Biochemist: The target is a bacterial cupin domain-containing protein.

Target sequence: MPRQRQGMTCGKGQPWETSMTGRFTSSSEVRREALPWGTLAWFSSPADTGARSLVVLEVDLKPEAGHAFHKHPSQEEVIYVIEGEVEQWVDQEKRMLVPGDSAFIGPDVVHASFNAGKGDAKLLAILSPAIGEEGYELVDVEGVEPWASIR

Starting minibinder sequence: QPLFSPGDPEDQRYLQRYLRRKIRRLARNFTLAEDFQRALRHVERRYGKYFASSEDARRFLRRALEEFEAAQ

Predicted complex (target, then binder):
Amino acid sequence: MPRQRQGMTCGKGQPWETSMTGRFTSSSEVRREALPWGTLAWFSSPADTGARSLVVLEVDLKPEAGHAFHKHPSQEEVIYVIEGEVEQWVDQEKRMLVPGDSAFIGPDVVHASFNAGKGDAKLLAILSPAIGEEGYELVDVEGVEPWASIR
Amino acid sequence: QPLFSPGDPEDQRYLQRYLRRKIRRLARNFTLAEDFQRALRHVERRYGKYFASSEDARRFLRRALEEFEAAQ
């Protein structure tokens, strides 16, 4: 509020006045995309927050699930493990990541993340810059050598 | 609805839309239908279990191959 103001009264009715300095996104309100293998929660993107640089996704992976080999031609990415065990690939090298571990992936570098544990895994994916309406550009290489055979 | 259900028609429509986009991106890596078909077998192995039936998965992927061939 003030009064940062404005509790419930001011500003509340004008969401497009969001040429604002920032936004809060609660876990209960974040846009979630349900998939057979898990969920994507879009905490920051051009569409969800007006972001121009930072795209932030929380990714839940069911056991044996993963985001198969792909790349982002002009975006950097960080994967940070929140929960569970993640088999993380960067190019043709893999590492087992546990909560608190991270991987940096340069632009146009093929990568993949797979849940290596018996329970759910949760990771944060951070990409920059934001590209397009969804915030990232994706090239799939699942089925392309060497990644078709490497795992 | 936080969980995917293979028997739910809305979830099936979403799955197939998701996979169609993935396969279009994947197709750009291939020139020969044989190579693309091999890549589609990888997609079937990973995602086939999420279709309502294995027959639905095969039909979906057959259509993807046919579209690739027609675009040549």

All the structures and binding effects we discuss are predicted by computation rather than measured in a laboratory. What does R21V/H42N do to the binder?

Structural biologist: It scores below the starting design, which stays the current lead. Binder Arg21, in helix 1, has no steady partner, while His42, in helix 2, rests against target Gly143 and Ala148. The candidate cannot be placed reliably, so its contacts are unknown.

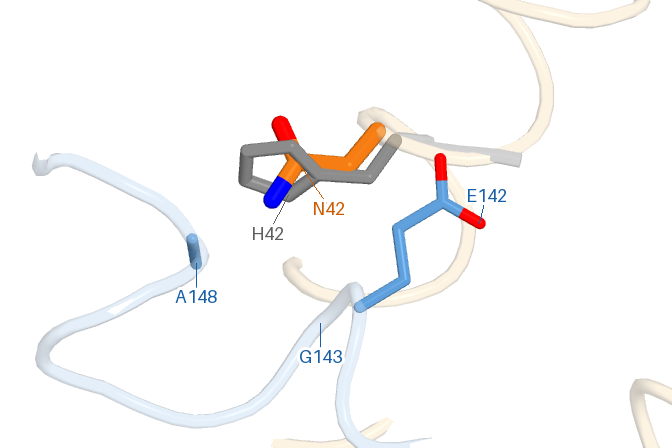
H42N near target Glu142, Gly143 and Ala148, with the old side chain gray, the new one orange and target residues blue. The close-ups each come from a single predicted structure, whose polar contacts are dashed; the description keeps to bonds found in a majority of the models.

Biochemist: What about L26Y/R46K?

Structural biologist: The predicted effect is negative. Binder Leu26, in helix 1, lies against target Asp140, Val141 and Glu142. Binder Arg46, in helix 2, meets target Ala68 and Phe114 and forms a salt bridge with Glu142. A bulky tyrosine might crowd this shared site, but the candidate's placement is uncertain.

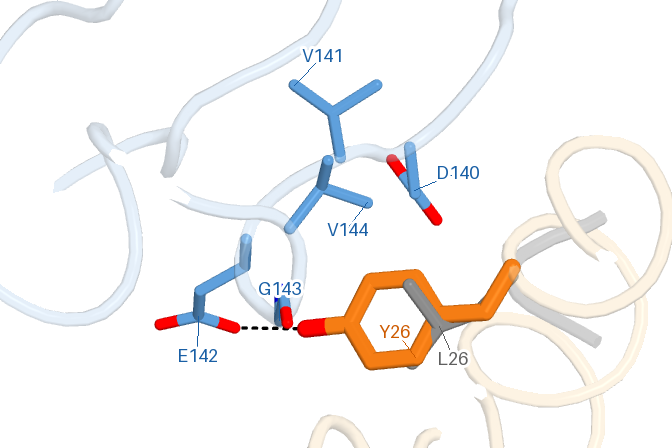
L26Y beside the target stretch from Asp140 to Val144.

Biochemist: And two tyrosines, F30Y/H42Y?

Structural biologist: That candidate is predicted to bind more weakly. Phe30, in a binder loop, covers target Val144, and binder His42 lies against target Gly143 and Ala148. An added hydroxyl or a larger ring may fit these small residues poorly, though no dependable complex emerges to show it.

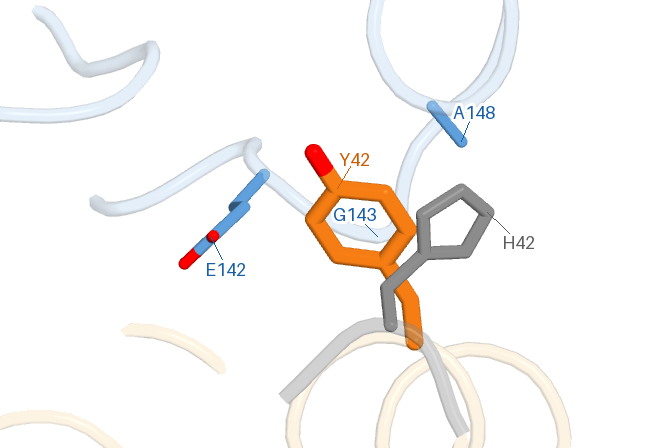
H42Y with target Glu142, Gly143 and Ala148.

Biochemist: How does L3A/Y18I fare?

Structural biologist: It scores above the starting design and becomes the current lead. Binder Leu3 only grazes target Lys62, and alanine there has no steady contact. In helix 1, binder Tyr18 meets target Leu35, whereas isoleucine meets Trp37. That hydrophobic contact may help, even as binder Arg25 loses its salt bridge to target Asp140, but neither substitution is tested alone.

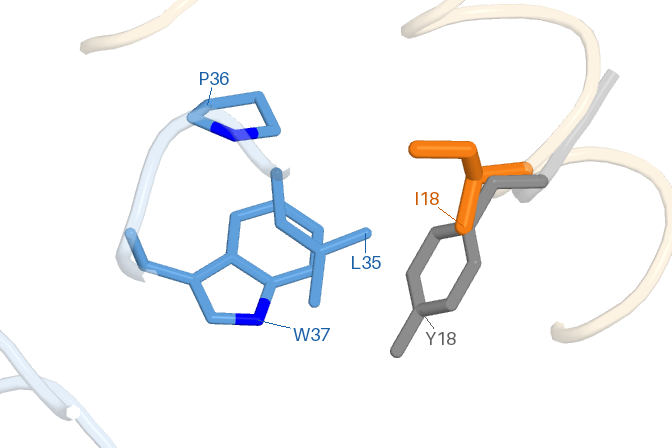
Y18I beside target Leu35, Pro36 and Trp37.

Biochemist: From there, what does L15Y/K22P do?

Structural biologist: It scores far below the current lead. Binder Leu15 brushes target Pro36 and Trp37, and binder Lys22 forms salt bridges with target Asp140 and Glu142. Proline removes that charge and probably disrupts helix 1, although the new arrangement is unresolved.

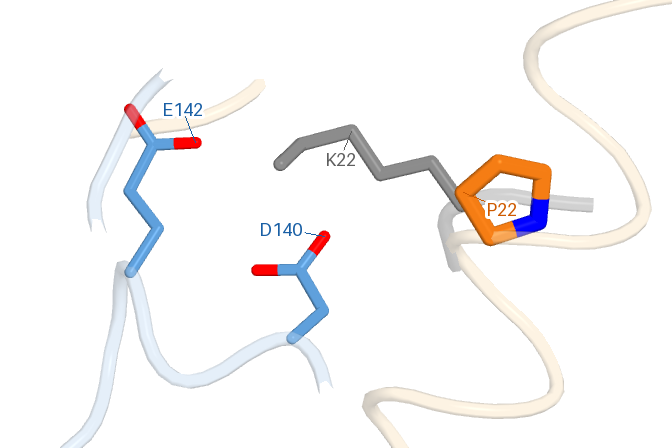
K22P laid onto the earlier design's pose, with target Asp140 and Glu142.

Biochemist: And L15I/R21H?

Structural biologist: The predicted effect is strongly negative. In the current lead, binder Arg21 pairs with target Glu134, and a shorter, mostly neutral histidine is unlikely to replace it. Isoleucine at binder position 15 also favors a helix less than leucine does. Both are inferences, since the candidate has no trustworthy placement.

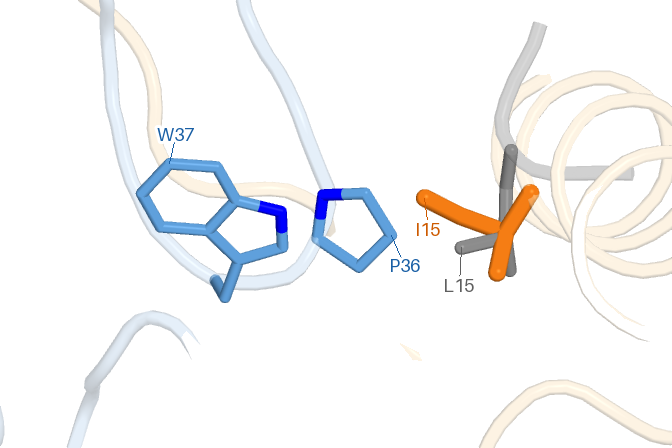
L15I near target Pro36 and Trp37.

Biochemist: What happens with P2A/H42R?

Structural biologist: It is predicted to bind more weakly. Binder Ala2 grazes target Ala34, where proline has no steady contact, and binder Arg42 reaches target Gly143 as well as histidine's partner, Ala148. However, binder Ala39 loses target Gly143, and binder Arg46 loses target Phe114. The long arginine may unsettle its neighbors on helix 2.

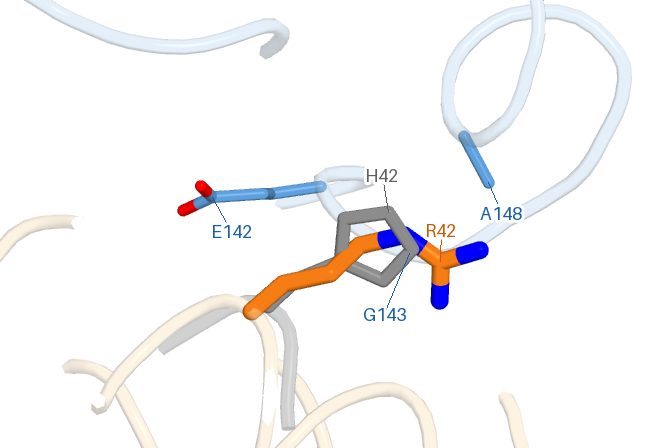
H42R with target Glu142, Gly143 and Ala148.

Biochemist: How about R46A/Y47K?

Structural biologist: That scores far below the current lead, with no reliable binding geometry. Alanine cannot reproduce binder Arg46's salt bridge to target Glu142, and lysine replaces the ring that binder Tyr47 sets against target Trp37. Either loss could matter.

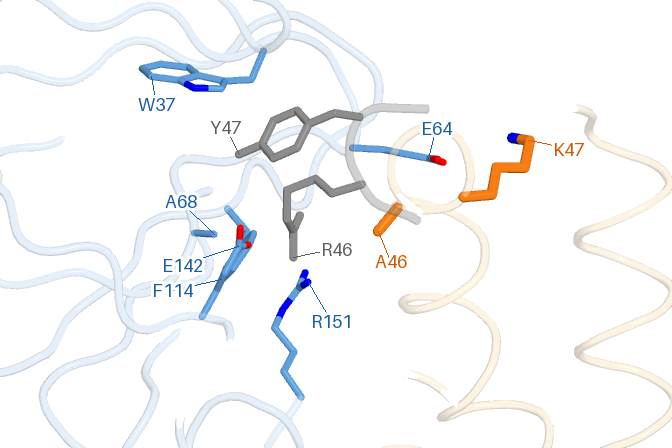
R46A/Y47K among target residues including Trp37, Ala68, Phe114 and Glu142.

Biochemist: What about Y14I/I18Y, which returns tyrosine to position 18?

Structural biologist: The predicted effect is positive, and both substitutions carry forward. Binder Ile14 gives up tyrosine's hydrogen bonds to target Glu33 and the Ala34 backbone, and sits against Ala34 and Leu35. Binder Tyr18 now spans target Leu35, Pro36 and Trp37 and hydrogen-bonds to Trp37, isoleucine's sole partner.

Elsewhere, binder Arg21 pairs with target Glu33, and binder His42 and Tyr47 engage target Glu142, while helix 2 loses contacts with target Trp37 and Glu64. Since Tyr18 leaves in one favorable pair and returns in another, its value may depend on binder position 14, one helical turn away.

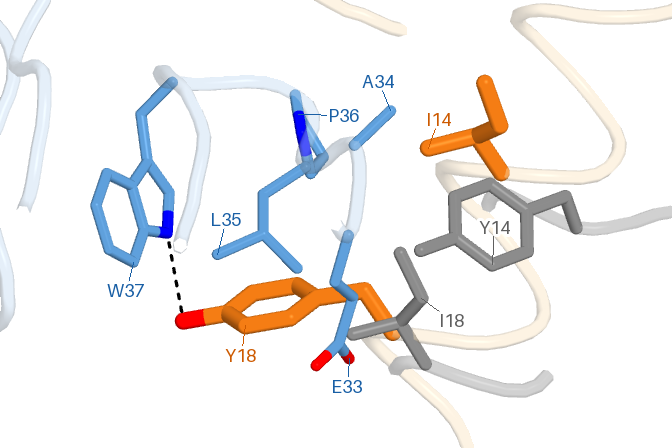
Y14I/I18Y along the target stretch from Glu33 to Trp37.

Biochemist: What does R28V/L61F do?

Structural biologist: It is predicted to bind more tightly and becomes the current lead. Binder Arg28 has no steady partner, whereas valine makes a hydrophobic contact with target Val139. Binder Arg25 also gains a backbone-to-backbone hydrogen bond with target Asp140. Binder position 61, in helix 3, has no steady target contact either way. Valine offers the more visible explanation, but phenylalanine could contribute through the fold.

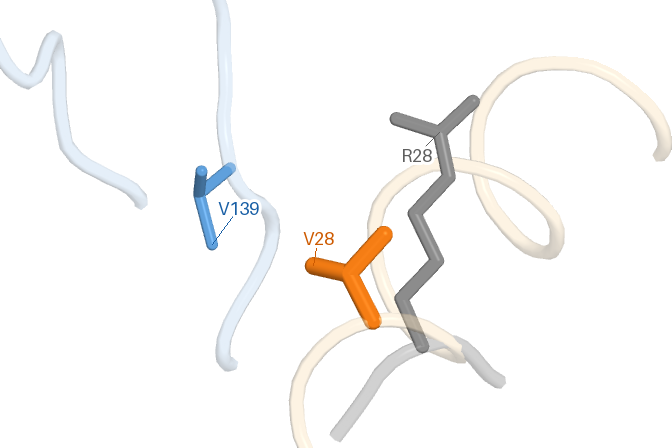
R28V beside target Val139.

Biochemist: And P2R/A52R?

Structural biologist: It scores below the current lead. Binder Pro2 lightly touches target Lys62, while binder Ala52 and both new loop arginines lack steady target contacts. The contacts do not explain the drop.

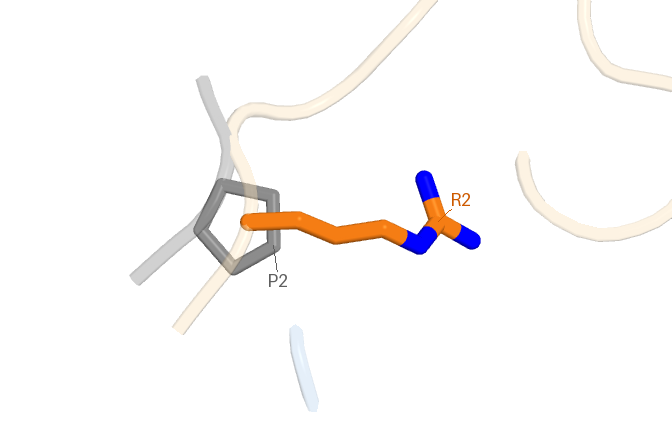
P2R, with no target residue close enough to draw.

Biochemist: What if the pair is P2R/S5D?

Structural biologist: Then the predicted effect is strongly negative. Binder Arg2 again has no steady partner, nor does serine or aspartate at loop position 5. Alongside P2R, S5D seems less tolerated than A52R, for no reason evident at the interface.

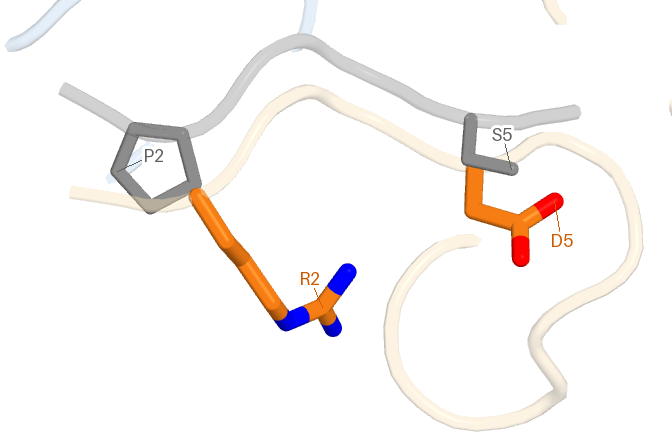
P2R/S5D, with no target residue near enough to show.

Biochemist: How does L26A/R46K compare?

Structural biologist: It is predicted to bind far more weakly. Binder Lys46 keeps arginine's salt bridge to target Glu142, but binder Ala26 only skims target Asp140, where leucine covers Asp140 and Val141. Binder Lys22 also loses its packing against target Glu142. Missing bulk at position 26 is a plausible cause, though R46K appears in both this and an earlier unfavorable pair.

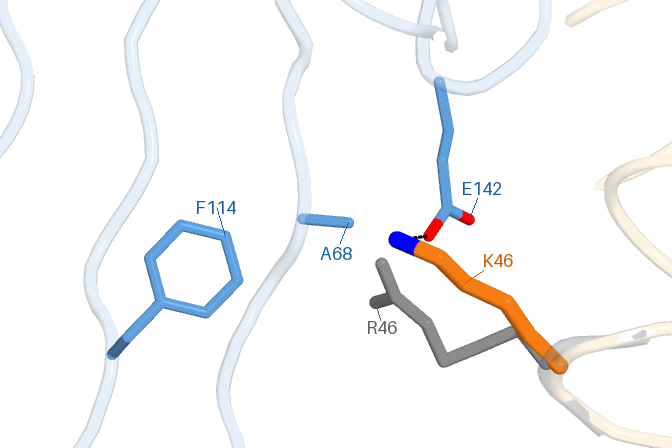
R46K with target Ala68, Phe114 and Glu142.

Biochemist: What about F30N/A39G?

Structural biologist: It scores below the current lead. Binder Phe30 rests on target Val144 and binder Ala39 on target Gly143, and both smaller replacements make only glancing contacts. Binder Tyr18 also loses its hydrogen bond to target Trp37. New salt bridges from binder Arg21 and Arg25 apparently do not compensate.

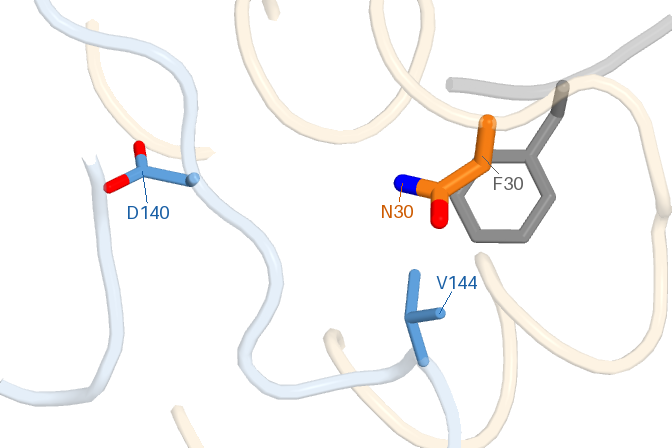
F30N near target Asp140 and Val144.

Biochemist: And L26R/R46E?

Structural biologist: The predicted effect is large and negative. Binder Arg26 gains a salt bridge to target Glu142 but loses leucine's contact with Val141. Binder Glu46 meets target Ala68 and loses arginine's pairing with Glu142, and binder Arg25 loses its bonds to target Glu134 and Asp140. A carboxylate probably suits this acidic surface poorly, even with a positive charge supplied nearby.

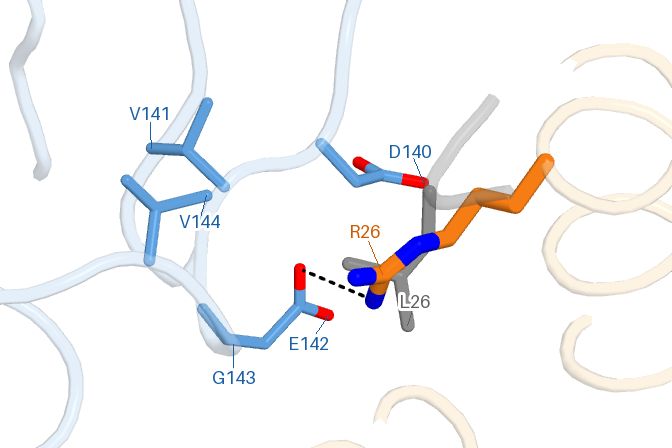
L26R beside the target stretch from Asp140 to Val144.

Biochemist: What does R17K/N29L do?

Structural biologist: It is predicted to bind more weakly. Binder Lys17 loses arginine's faint contact with target Ala34. Binder Asn29 hydrogen-bonds to the backbone of target Asp140 and lies against Val144, whereas leucine's side chain cannot make that bond and only brushes the loop. Binder Arg25's backbone bond to target Asp140 also disappears, so lost polar anchoring may be responsible.

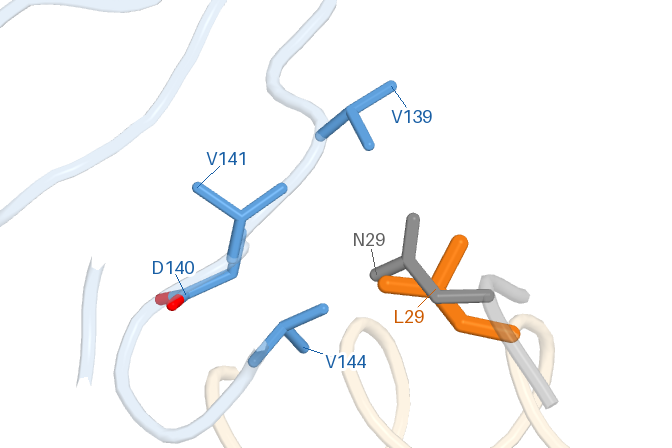
N29L with target Val139, Asp140, Val141 and Val144.

Biochemist: Which design comes out best overall?

Structural biologist: The one carrying L3A/Y14I/R28V/L61F, with its original Tyr18 restored. It scores far above the starting design, and its interface is predicted with confidence.

Final sequence: QPAFSPGDPEDQRILQRYLRRKIRRLAVNFTLAEDFQRALRHVERRYGKYFASSEDARRFFRRALEEFEAAQ

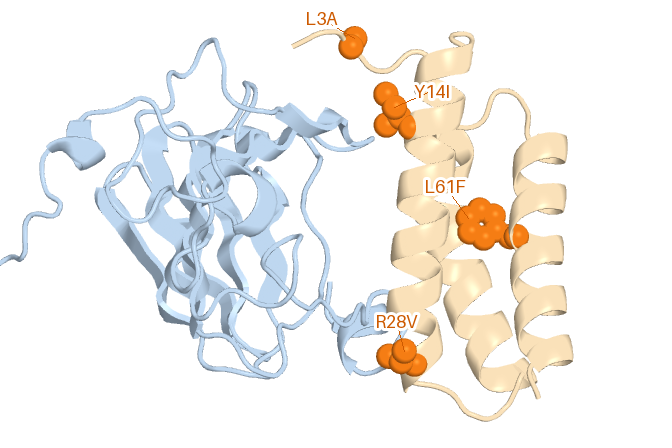
The whole final complex, with the target pale blue, the binder pale orange and the side chains of L3A/Y14I/R28V/L61F as orange spheres.

Biochemist: So what does this target want from a binder?

Structural biologist: The predictions favor covering two patches, although paired substitutions leave each residue's share uncertain. Along target Glu33 to Trp37, they favor hydrophobic side chains at binder positions 14 and 15, a hydrogen-bonding aromatic ring at 18, and arginine at 21 to pair with target Glu33.

Along the acidic target loop from Glu134 to Val144, they favor positive charges at binder positions 22, 25 and 46, interspersed with nonpolar packing from binder Leu26, Val28, Phe30 and Ala39. Binder Asn29 and Tyr47 add hydrogen bonds, and every candidate replacing binder His42 scores below its lead.

They disfavor candidates that put proline in helix 1, remove or reverse the charge at binder position 46, swap binder Leu26 for a tiny, aromatic or charged residue, or give up binder Asn29's hydrogen bond. New charges in the binder's loops also deserve caution, even where they make no steady contact with the target.